The surface covered by this nanobody consisted of one face of a target helix and the loops and strands beside it, where nonpolar side chains lay among histidines and arginines. The target was a RelE/ParE family toxin from a type II toxin-antitoxin system of Planctomycetota. All structures and binding outcomes described here came from computation, and none was measured.

Target sequence: MSLPVVLGPRAQADLRDAFTWYEQQQAGLGRRCLADIGVTFRHIGLFPQGYQQVEGDVRAAPTHRFPYRVYYRLLANEVYVLGVLPDRTDPRHHQRRLARD

Starting nanobody: QVQLVESGGGSVQAGGSLRLSCAASGNVSSLIVMGWFRQGPGKEREGVASISLRKGTTYYTDSVKGRFTISQDNAKNTIYLQMNSLKPEDTAMYFCAGIRASYDFALVNPSDAYWGRGTQVTVSS

Co-folded model of the target and the binder:
């Protein structure tokens, strides 16, 4: 029914960074942030072409409650997540970093 | 738990319109995204439209853009799919789906989606 969502090594590090930052702001907030990112991953898996391409074949999906964007490629049999970065960061900077992965 | 109930399906001629409704009940505050999926004869279920309940942002598959509109009524915990300019290709069982927040670290766990029983839409030429 849905495509599997596979996290690249940068995306895995981004999740740890997002968790750590919000947990330092308030206990429990990191968990809520990761839950919101998880909803976004599941939405992408169920609706992989629902988000606009932002650079080449890379698509960006905003999270629903927290200010993050999920950057991914839609491959033949999976969604490959390149990174999960804050909205306030320059998208051109994010695109250059995602291209290195 | 969340229960989703679709209504508004039926038969129409090509070019006609239908409006689907999906009412959510139970622990509805946990829902983050709701949407419509469809399954035609001999086909896999595909996404049609979805809405971020907090942001109001909408998403559509290409084949329905400009013809279908998803909307929400938060007071009634209901989403709608207005389907205009219907084509025989739109014939399918239409399912409502909901995605809730999960507080487990298993971020890709598919068990967080809720599905309705579906409502049939049939478009004759």
């Amino acid at each position: 029914m849905s495509l599997p969502v596979v996290l690249g090594p940068r995306a895995q590090a981004d999740l740890r960074d997002a968790f750590t930052w919000y947990e330092q702001q308030q206990a429990g907030l990191g968990r809520r942030c990761l839950a919101d990112i998880g909803v976004t991953f599941r939405h992408i898996g169920l609706f992989p072409q629902g988000y606009q391409q932002v650079e080449g074949d890379v698509r960006a999906a905003p999270t629903h409650r927290f200010p993050y964007r999920v950057y991914y490629r839609l491959l033949a049999n999976e969604v490959y997540v390149l990174g999960v970065l804050p909205d306030r960061t320059d998208p051109r900077h994010h695109q250059r970093r995602l291209a290195r992965d | 738990q969340v229960q989703l109930v679709e209504s508004g399906g039926g038969s129409v001629q090509a070019g006609g319109s239908l409006r689907l409704s999906c009412a959510a009940s139970g622990n509805v505050s946990s829902l983050i995204v709701m949407g419509w999926f469809r399954q035609g004869p001999g086909k896999e279920r595909e996404g049609v439209a979805s809405i971020s309940l907090r942001k109001g942002t909408t998403y559509y598959t290409d084949s329905v853009k400009g013809r279908f509109t998803i909307s929400q009524d938060n007071a009634k915990n209901t989403i709608y799919l207005q389907m205009n300019s219907l084509k025989p290709e739109d014939t399918a069982m239409y399912f409502c789906a909901g995605i809730r927040a999960s507080y487990d670290f298993a971020l890709v766990n598919p068990s967080d989606a809720y599905w309705g029983r579906g409502t049939q839409v049939t478009v004759s030429s």

Residues were numbered sequentially along each chain, without antibody-specific numbering. Each round introduced a pair of mutations into the parent, the best nanobody up to that point, and was judged against it.

Round 1 changed serine 50 to leucine in CDR2 and leucine 107 to aspartate in CDR3, and the modelled interface deteriorated sharply. Ser50 had hydrogen-bonded to the target's His43 and rested against its Phe47, whereas Leu107 had no stable contact. The variant could not be placed reliably. Leucine, which is larger than serine and lacks its hydroxyl, may have suited that site poorly, although the new aspartate could also have contributed.

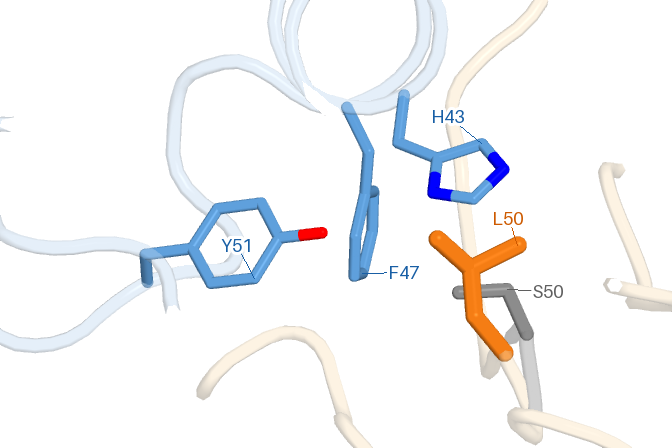
Serine 50 to leucine beside target His43, Phe47 and Tyr51, with the old side chain gray, the new one orange and target residues blue. These views use one predicted model apiece and draw its polar contacts as dashes; some don't hold up in repeat predictions, and the text doesn't count them.

In round 2, valine 33 to tyrosine in CDR1 accompanied serine 50 to glutamine. Again the modelled interface deteriorated severely, leaving no dependable structure. Val33 had nestled against the target's His43 and His64, with Ser50 also meeting His43. Glutamine can form hydrogen bonds, but both replacements added bulk, so crowding around the histidines was a plausible cause.

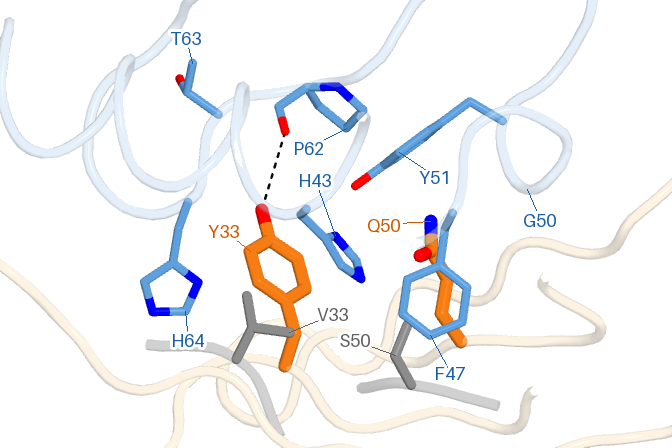
Valine 33 to tyrosine and serine 50 to glutamine, near target His43, Phe47 and His64.

Serine 29 to leucine in CDR1 and tyrosine 103 to glycine in CDR3 made up round 3, in which the modelled interface deteriorated. Ser29 had no consistent partner, while Tyr103 had lain against the target's Arg31 and Ala35. Glycine removed that ring and might have loosened the loop, but the variant's position was too uncertain to show which mutation mattered.

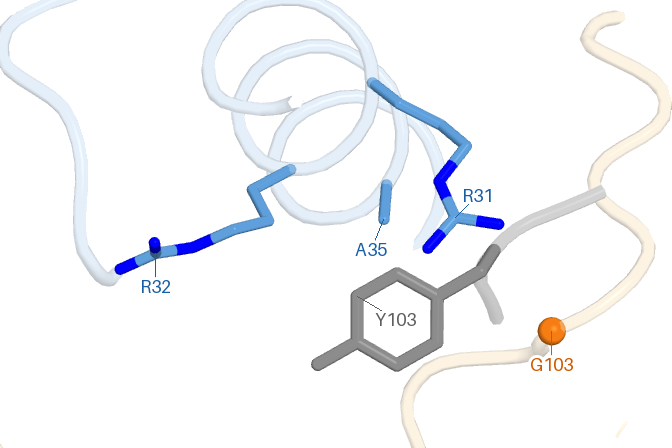
Tyrosine 103 to glycine, with target Arg31, Arg32 and Ala35.

Round 4 altered neighbors in CDR3, isoleucine 99 to phenylalanine and arginine 100 to lysine. A large deterioration of the modelled interface followed, with no credible binding geometry. Ile99 had fitted among the target's Val39, Arg42, His43 and Leu46, while Arg100 only grazed Val39. The broad phenyl ring was the likelier culprit, since it replaced a well-surrounded side chain and lysine preserved the neighboring charge.

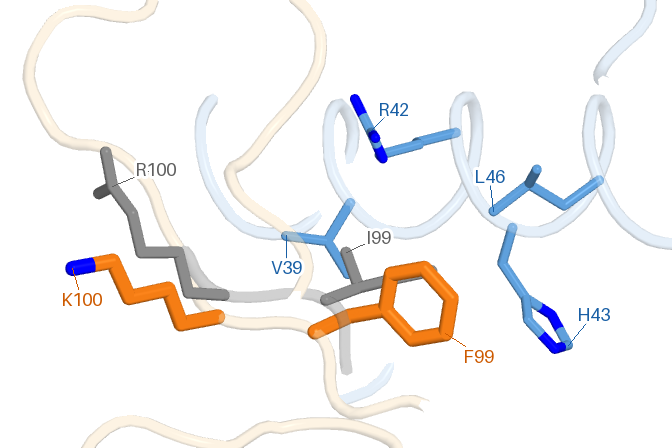
Isoleucine 99 to phenylalanine and arginine 100 to lysine, facing target Val39, Arg42, His43 and Leu46.

With serine 52 to leucine in CDR2 and proline 110 to glutamate in CDR3, the modelled interface deteriorated in round 5. Ser52 had hydrogen-bonded to the target's His64, and the backbone of Pro110 to its Arg42. No trustworthy arrangement emerged for the variant. Leucine could not have kept the serine's bond, and any attraction between glutamate and Arg42 was evidently not enough to rescue the pair.

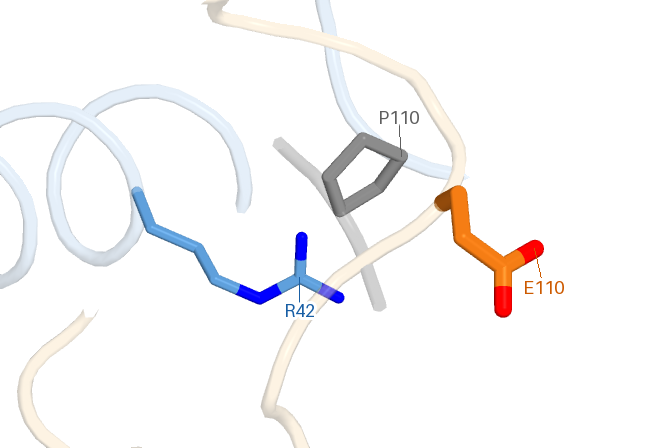
Proline 110 to glutamate near target Arg42, with the variant superimposed on the parent's pose.

Round 6 combined isoleucine 32 to tyrosine in CDR1 with alanine 113 to isoleucine in CDR3, and the modelled interface improved. Ile32 had touched the target's Val39 and His64; the tyrosine kept Val39 and reached Asp36 and Arg65. Ala113 had only brushed the target's Arg42, whereas isoleucine met its Leu46. The binder's Leu31 also gained a backbone hydrogen bond to Arg65, and Ser52 settled against His64. Either larger side chain could have helped by covering more surface. This variant became the parent.

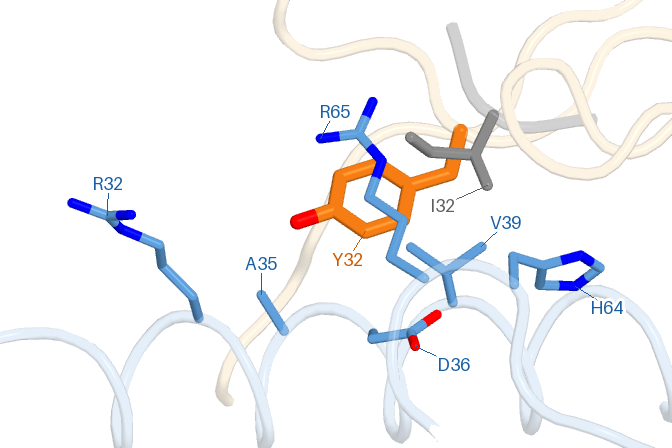
Isoleucine 32 to tyrosine, with target Asp36, Val39, His64 and Arg65.

Round 7 took tyrosine 32 to glutamine and tyrosine 103 to tryptophan. The modelled interface deteriorated. Gln32 still touched the target's Val39 and Arg65 but lost Asp36, and Trp103, despite its size, kept Arg31 while losing Ala35. The bond from binder Leu31 to Arg65 disappeared, as did the contact of binder Trp115 with target Met1. Both replacements seemed to fit less completely, and the parent was retained.

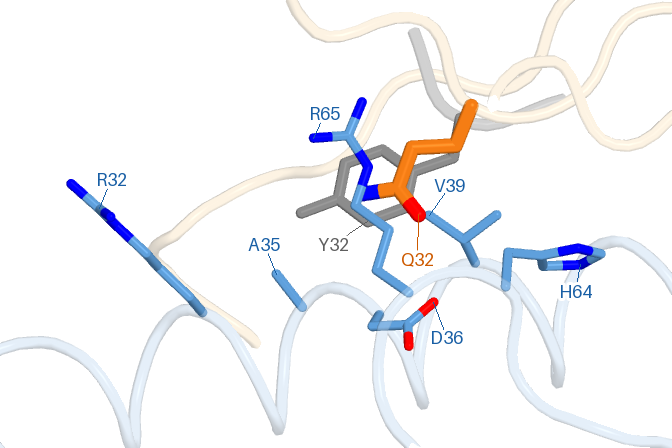
Tyrosine 32 to glutamine, near target Asp36, Val39 and Arg65.

When round 8 changed serine 52 to asparagine and tyrosine 59 to phenylalanine, both in CDR2, the modelled interface deteriorated greatly. Ser52 had touched and hydrogen-bonded to the target's His64, and Tyr59 had leaned on its His43 and Tyr51. Although both mutations looked conservative, the variant found no well-defined position. Asparagine may have been too large to reproduce the serine's bond, or the tyrosine hydroxyl may have mattered.

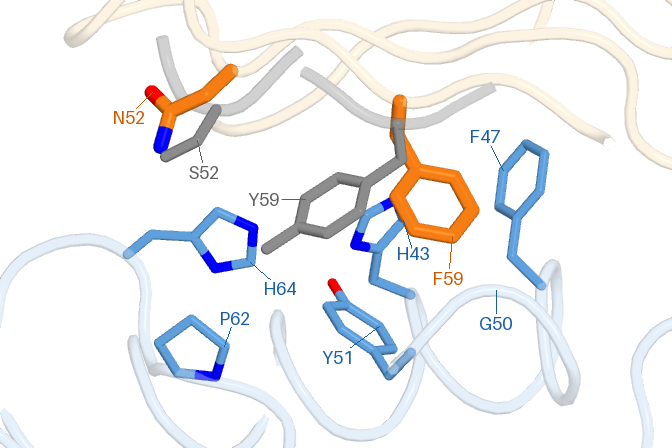
Serine 52 to asparagine and tyrosine 59 to phenylalanine, with target His43, Tyr51 and His64.

Round 9 tested tyrosine 103 to valine with leucine 107 to valine, and the modelled interface was essentially unchanged. Neither valine held a lasting contact, so Tyr103's contacts with target Arg31 and Ala35 were lost, along with Leu107's faint approach to Arg42. The ring at 103 therefore appeared dispensable, and its loss alone was an unlikely explanation for round 3. Neither mutation was kept.

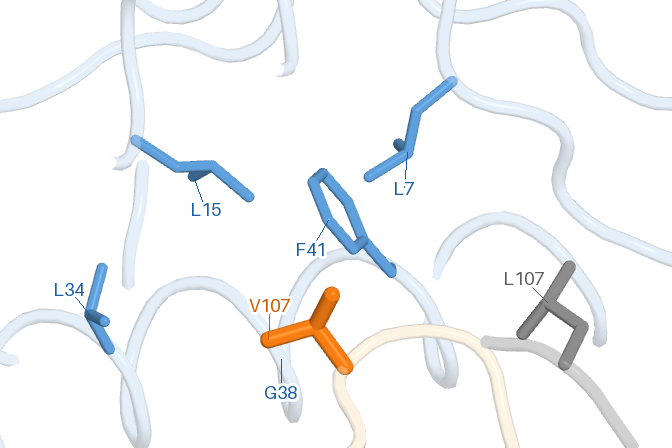
Leucine 107 to valine near target Leu15, Leu34 and Phe41, with the parent superimposed on the variant's pose.

In round 10, lysine 55 to arginine in CDR2 was paired with phenylalanine 105 to alanine in CDR3. The modelled interface improved, and both were carried forward. Like the lysine, Arg55 lay against target His64 and hydrogen-bonded to the backbone of Thr63, but its branched tip also bonded to the backbone of Phe66.

Phe105 had occupied a nonpolar patch formed by target Leu15, Leu34, Gly38 and Phe41, which alanine did not reach. Instead, the binder's Leu107 met Leu34 and its Ile113 met Arg42, while contacts made by binder Leu31, Ser52 and Tyr103 were lost. Removing the ring may have let CDR3 resettle, but the gain could not be assigned to either mutation.

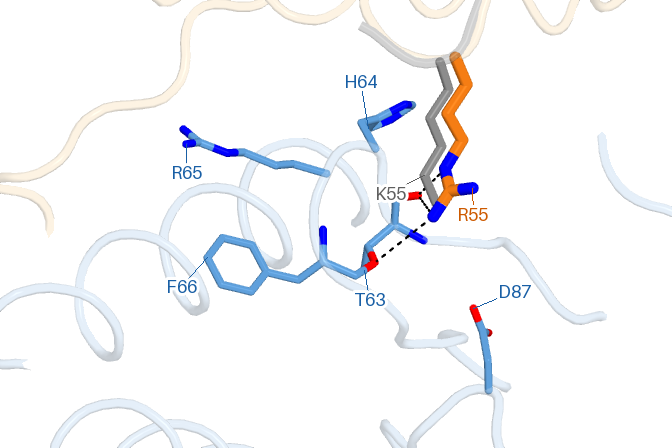
Lysine 55 to arginine, beside target Thr63, His64 and Phe66.

Serine 52 to asparagine returned in round 11, now with isoleucine 99 to arginine, and the modelled interface deteriorated steeply. No reliable complex was obtained. The mutations disturbed both Ser52's bond to target His64 and Ile99's seat among Val39, Arg42, His43 and Leu46. An arginine there would probably have brought a partly buried positive charge close to Arg42, although Asn52 had already featured in one large loss.

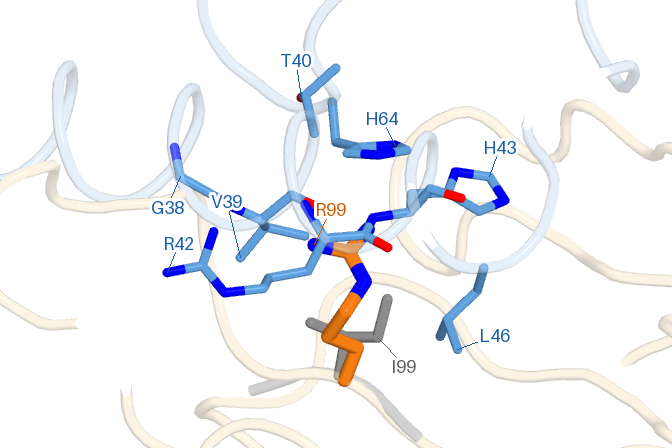
Isoleucine 99 to arginine near target Val39, Arg42, His43 and Leu46, with the variant overlaid on the parent's pose.

Round 12 introduced serine 50 to arginine and, in CDR3, asparagine 109 to leucine. The deterioration of the modelled interface was large, and the binder's placement was unresolved. Ser50 had engaged target His43 and Phe47, and Asn109 had bonded to Arg42 through its backbone. Nonpolar, polar and charged replacements for Ser50 had now all accompanied large losses, suggesting a shortage of room, though none was tested alone.

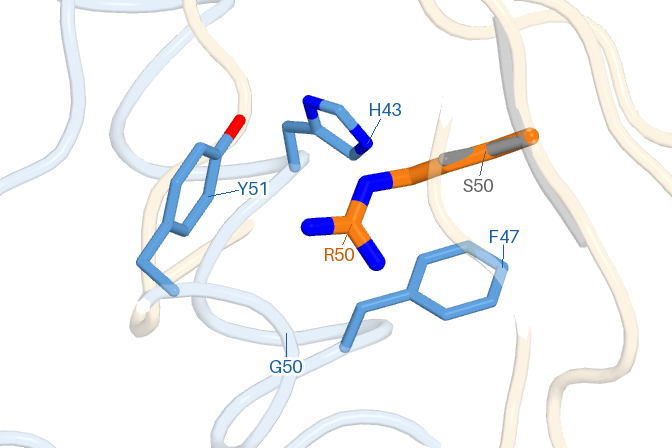
Serine 50 to arginine near target His43, Phe47 and Tyr51, with the variant overlaid on the parent's pose.

Tyrosine 32 to lysine and asparagine 109 to glutamate were tried in round 13, where the modelled interface deteriorated. Lys32 kept target Val39 but lost Asp36, despite their opposite charges. Glu109 likewise formed no persistent salt bridge, and the backbone bond from that position to target Arg42 vanished. Complementary charges apparently achieved little without a suitable geometry.

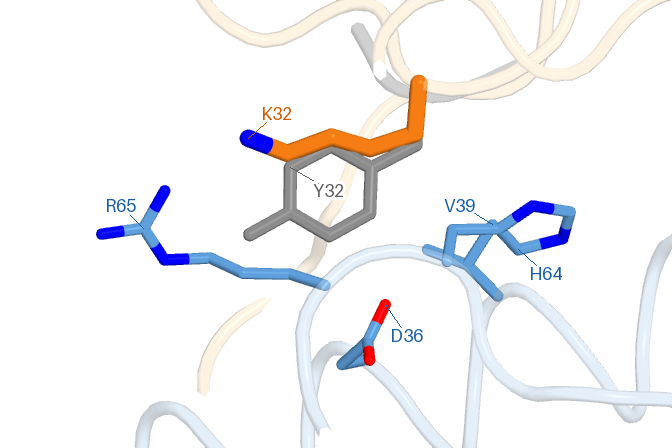
Tyrosine 32 to lysine, with target Asp36, Val39 and Arg65.

Round 14 reverted arginine 55 to lysine and changed tyrosine 103 to aspartate. The modelled interface held about level, and the parent stayed. Lys55 preserved the contacts with target Thr63 and His64 but not the bond to Phe66. Asp103 gave up the tyrosine's backbone bond to target Arg31 and its contacts with Arg32 and Ala35. Either these interactions were worth little, or the mutations offset each other.

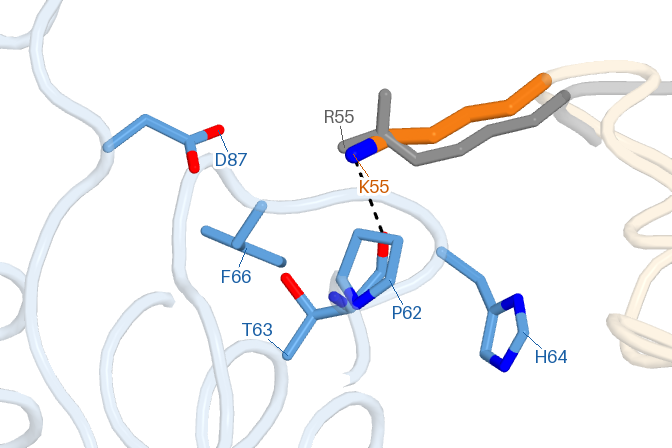
Arginine 55 to lysine, beside target Thr63, His64 and Phe66.

Round 15 repeated tyrosine 103 to aspartate, this time with alanine 106 to asparagine in CDR3. The modelled interface improved, giving a new parent. Asp103 again had no regular partner, and Asn106 only skimmed target Arg42, where alanine had made no stable contact. The binder's Arg100, however, gained a backbone hydrogen bond to Arg42. A better-seated loop, or the aspartate's long-range attraction to nearby target arginines, might have helped, but the mutated residues' own contacts did not explain the gain.

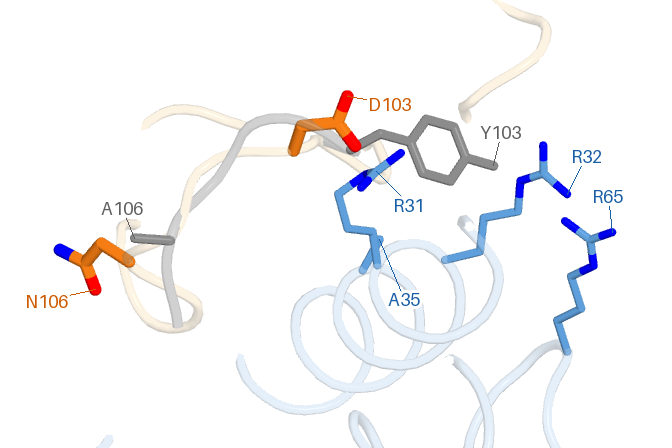
Tyrosine 103 to aspartate and alanine 106 to asparagine, with target Arg31, Arg32, Ala35 and Arg65.

After valine 33 to alanine and, in CDR3, serine 102 to aspartate, the modelled interface deteriorated drastically in round 16. The variant had no convincing orientation. Val33 had rested against target His43 and His64, while Ser102 lay at the fringe of Ala35 and Arg42. Together with round 2, this suggested that position 33 needed roughly the volume of valine, although the aspartate could have shared responsibility.

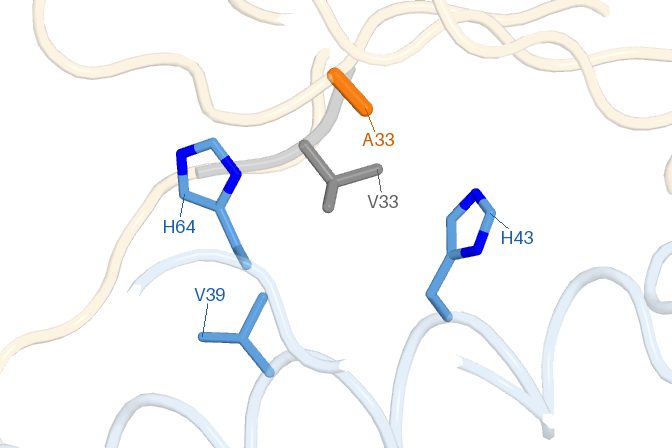
Valine 33 to alanine, near target Val39, His43 and His64.

Round 17 paired tyrosine 32 to arginine with proline 110 to asparagine, leaving the modelled interface much as before. Arg32 kept target Val39 and Arg65, lost Asp36 and His64, and brought a like charge near Arg65. Position 110 traded a marginal contact with target Arg42 for one with Ser2. Hydrogen bonds to Arg42 shifted from binder Arg100 and Leu107 to Asn106 and Asn109, and binder Arg55 lost its bond to Phe66. Gains and losses may have balanced, and neither mutation was adopted.

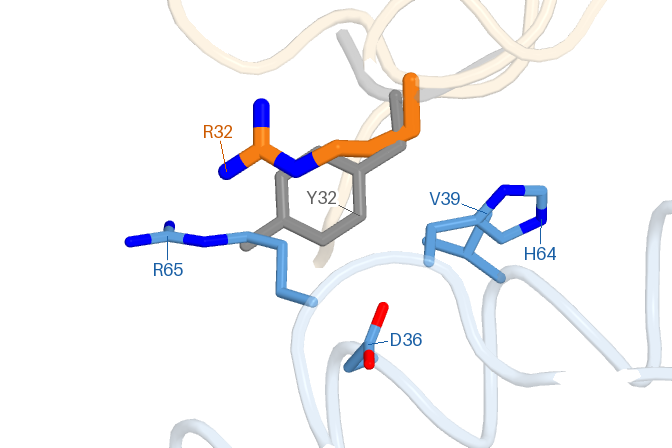
Tyrosine 32 to arginine, with target Asp36, Val39, His64 and Arg65.

In round 18, arginine 54 to isoleucine in CDR2 came with serine 111 to lysine in CDR3, and the modelled interface improved. Arg54 had pressed a positive charge against the target's Arg65, whereas Ile54 lay against both His64 and Arg65 without that repulsion. The binder's Tyr32 gained a hydrogen bond to Arg65, while Arg55 lost its bond to Phe66. Position 111 had no stable contact before or after, making charge relief at 54 the more plausible explanation, though it was not isolated. Both mutations were kept.

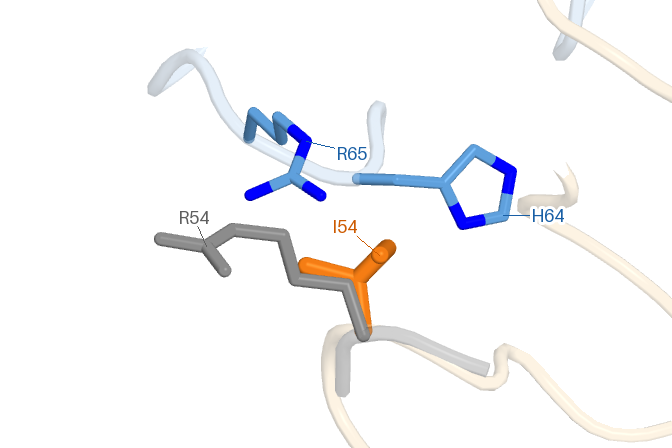
Arginine 54 to isoleucine, beside target His64 and Arg65.

The round 18 variant was the best overall, carrying Tyr32, Ile54, Arg55, Asp103, Ala105, Asn106, Lys111 and Ile113. Its modelled interface was confidently predicted and greatly improved over the starting one.

Final nanobody: QVQLVESGGGSVQAGGSLRLSCAASGNVSSLYVMGWFRQGPGKEREGVASISLIRGTTYYTDSVKGRFTISQDNAKNTIYLQMNSLKPEDTAMYFCAGIRASDDANLVNPKDIYWGRGTQVTVSS

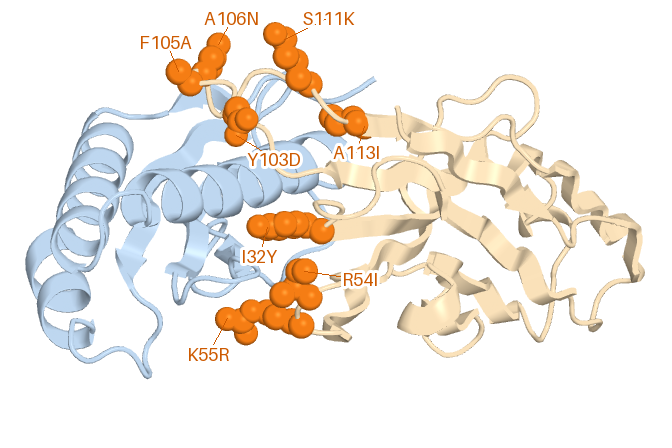
The final complex, with the target pale blue, the binder pale orange and side chains that differ from the start shown as orange spheres.

For this target, the predictions favored a closely fitted core around its His43 and His64: small hydroxyl-bearing serines at binder positions 50 and 52, valine at 33, and isoleucine at 99 against target Val39, Arg42, His43 and Leu46. Around that core they favored tyrosine at 32 across target Asp36, Val39 and Arg65, a nonpolar residue at 54, and arginine or lysine at 55 to reach the backbone of Thr63. Binder Tyr59 covered target Gly50 and Tyr51.

In CDR3, the preferred design used aliphatic side chains, with Leu107 on the target's Leu15, Leu34, Gly38 and Phe41, Val108 on its Val5, Leu7 and Phe41, and Ile113 joining framework Phe37 and Trp115 on its Leu46. Target Arg42 was hydrogen-bonded by the loop's backbone, and rings at binder positions 103 and 105 were not required. With the caution that every mutation was tested in a pair, the predictions argued against enlarging binder residues 50, 52 or 99, resizing 33, leaving a positive charge at 54 beside target Arg65, or relying on opposite charges alone to create a contact.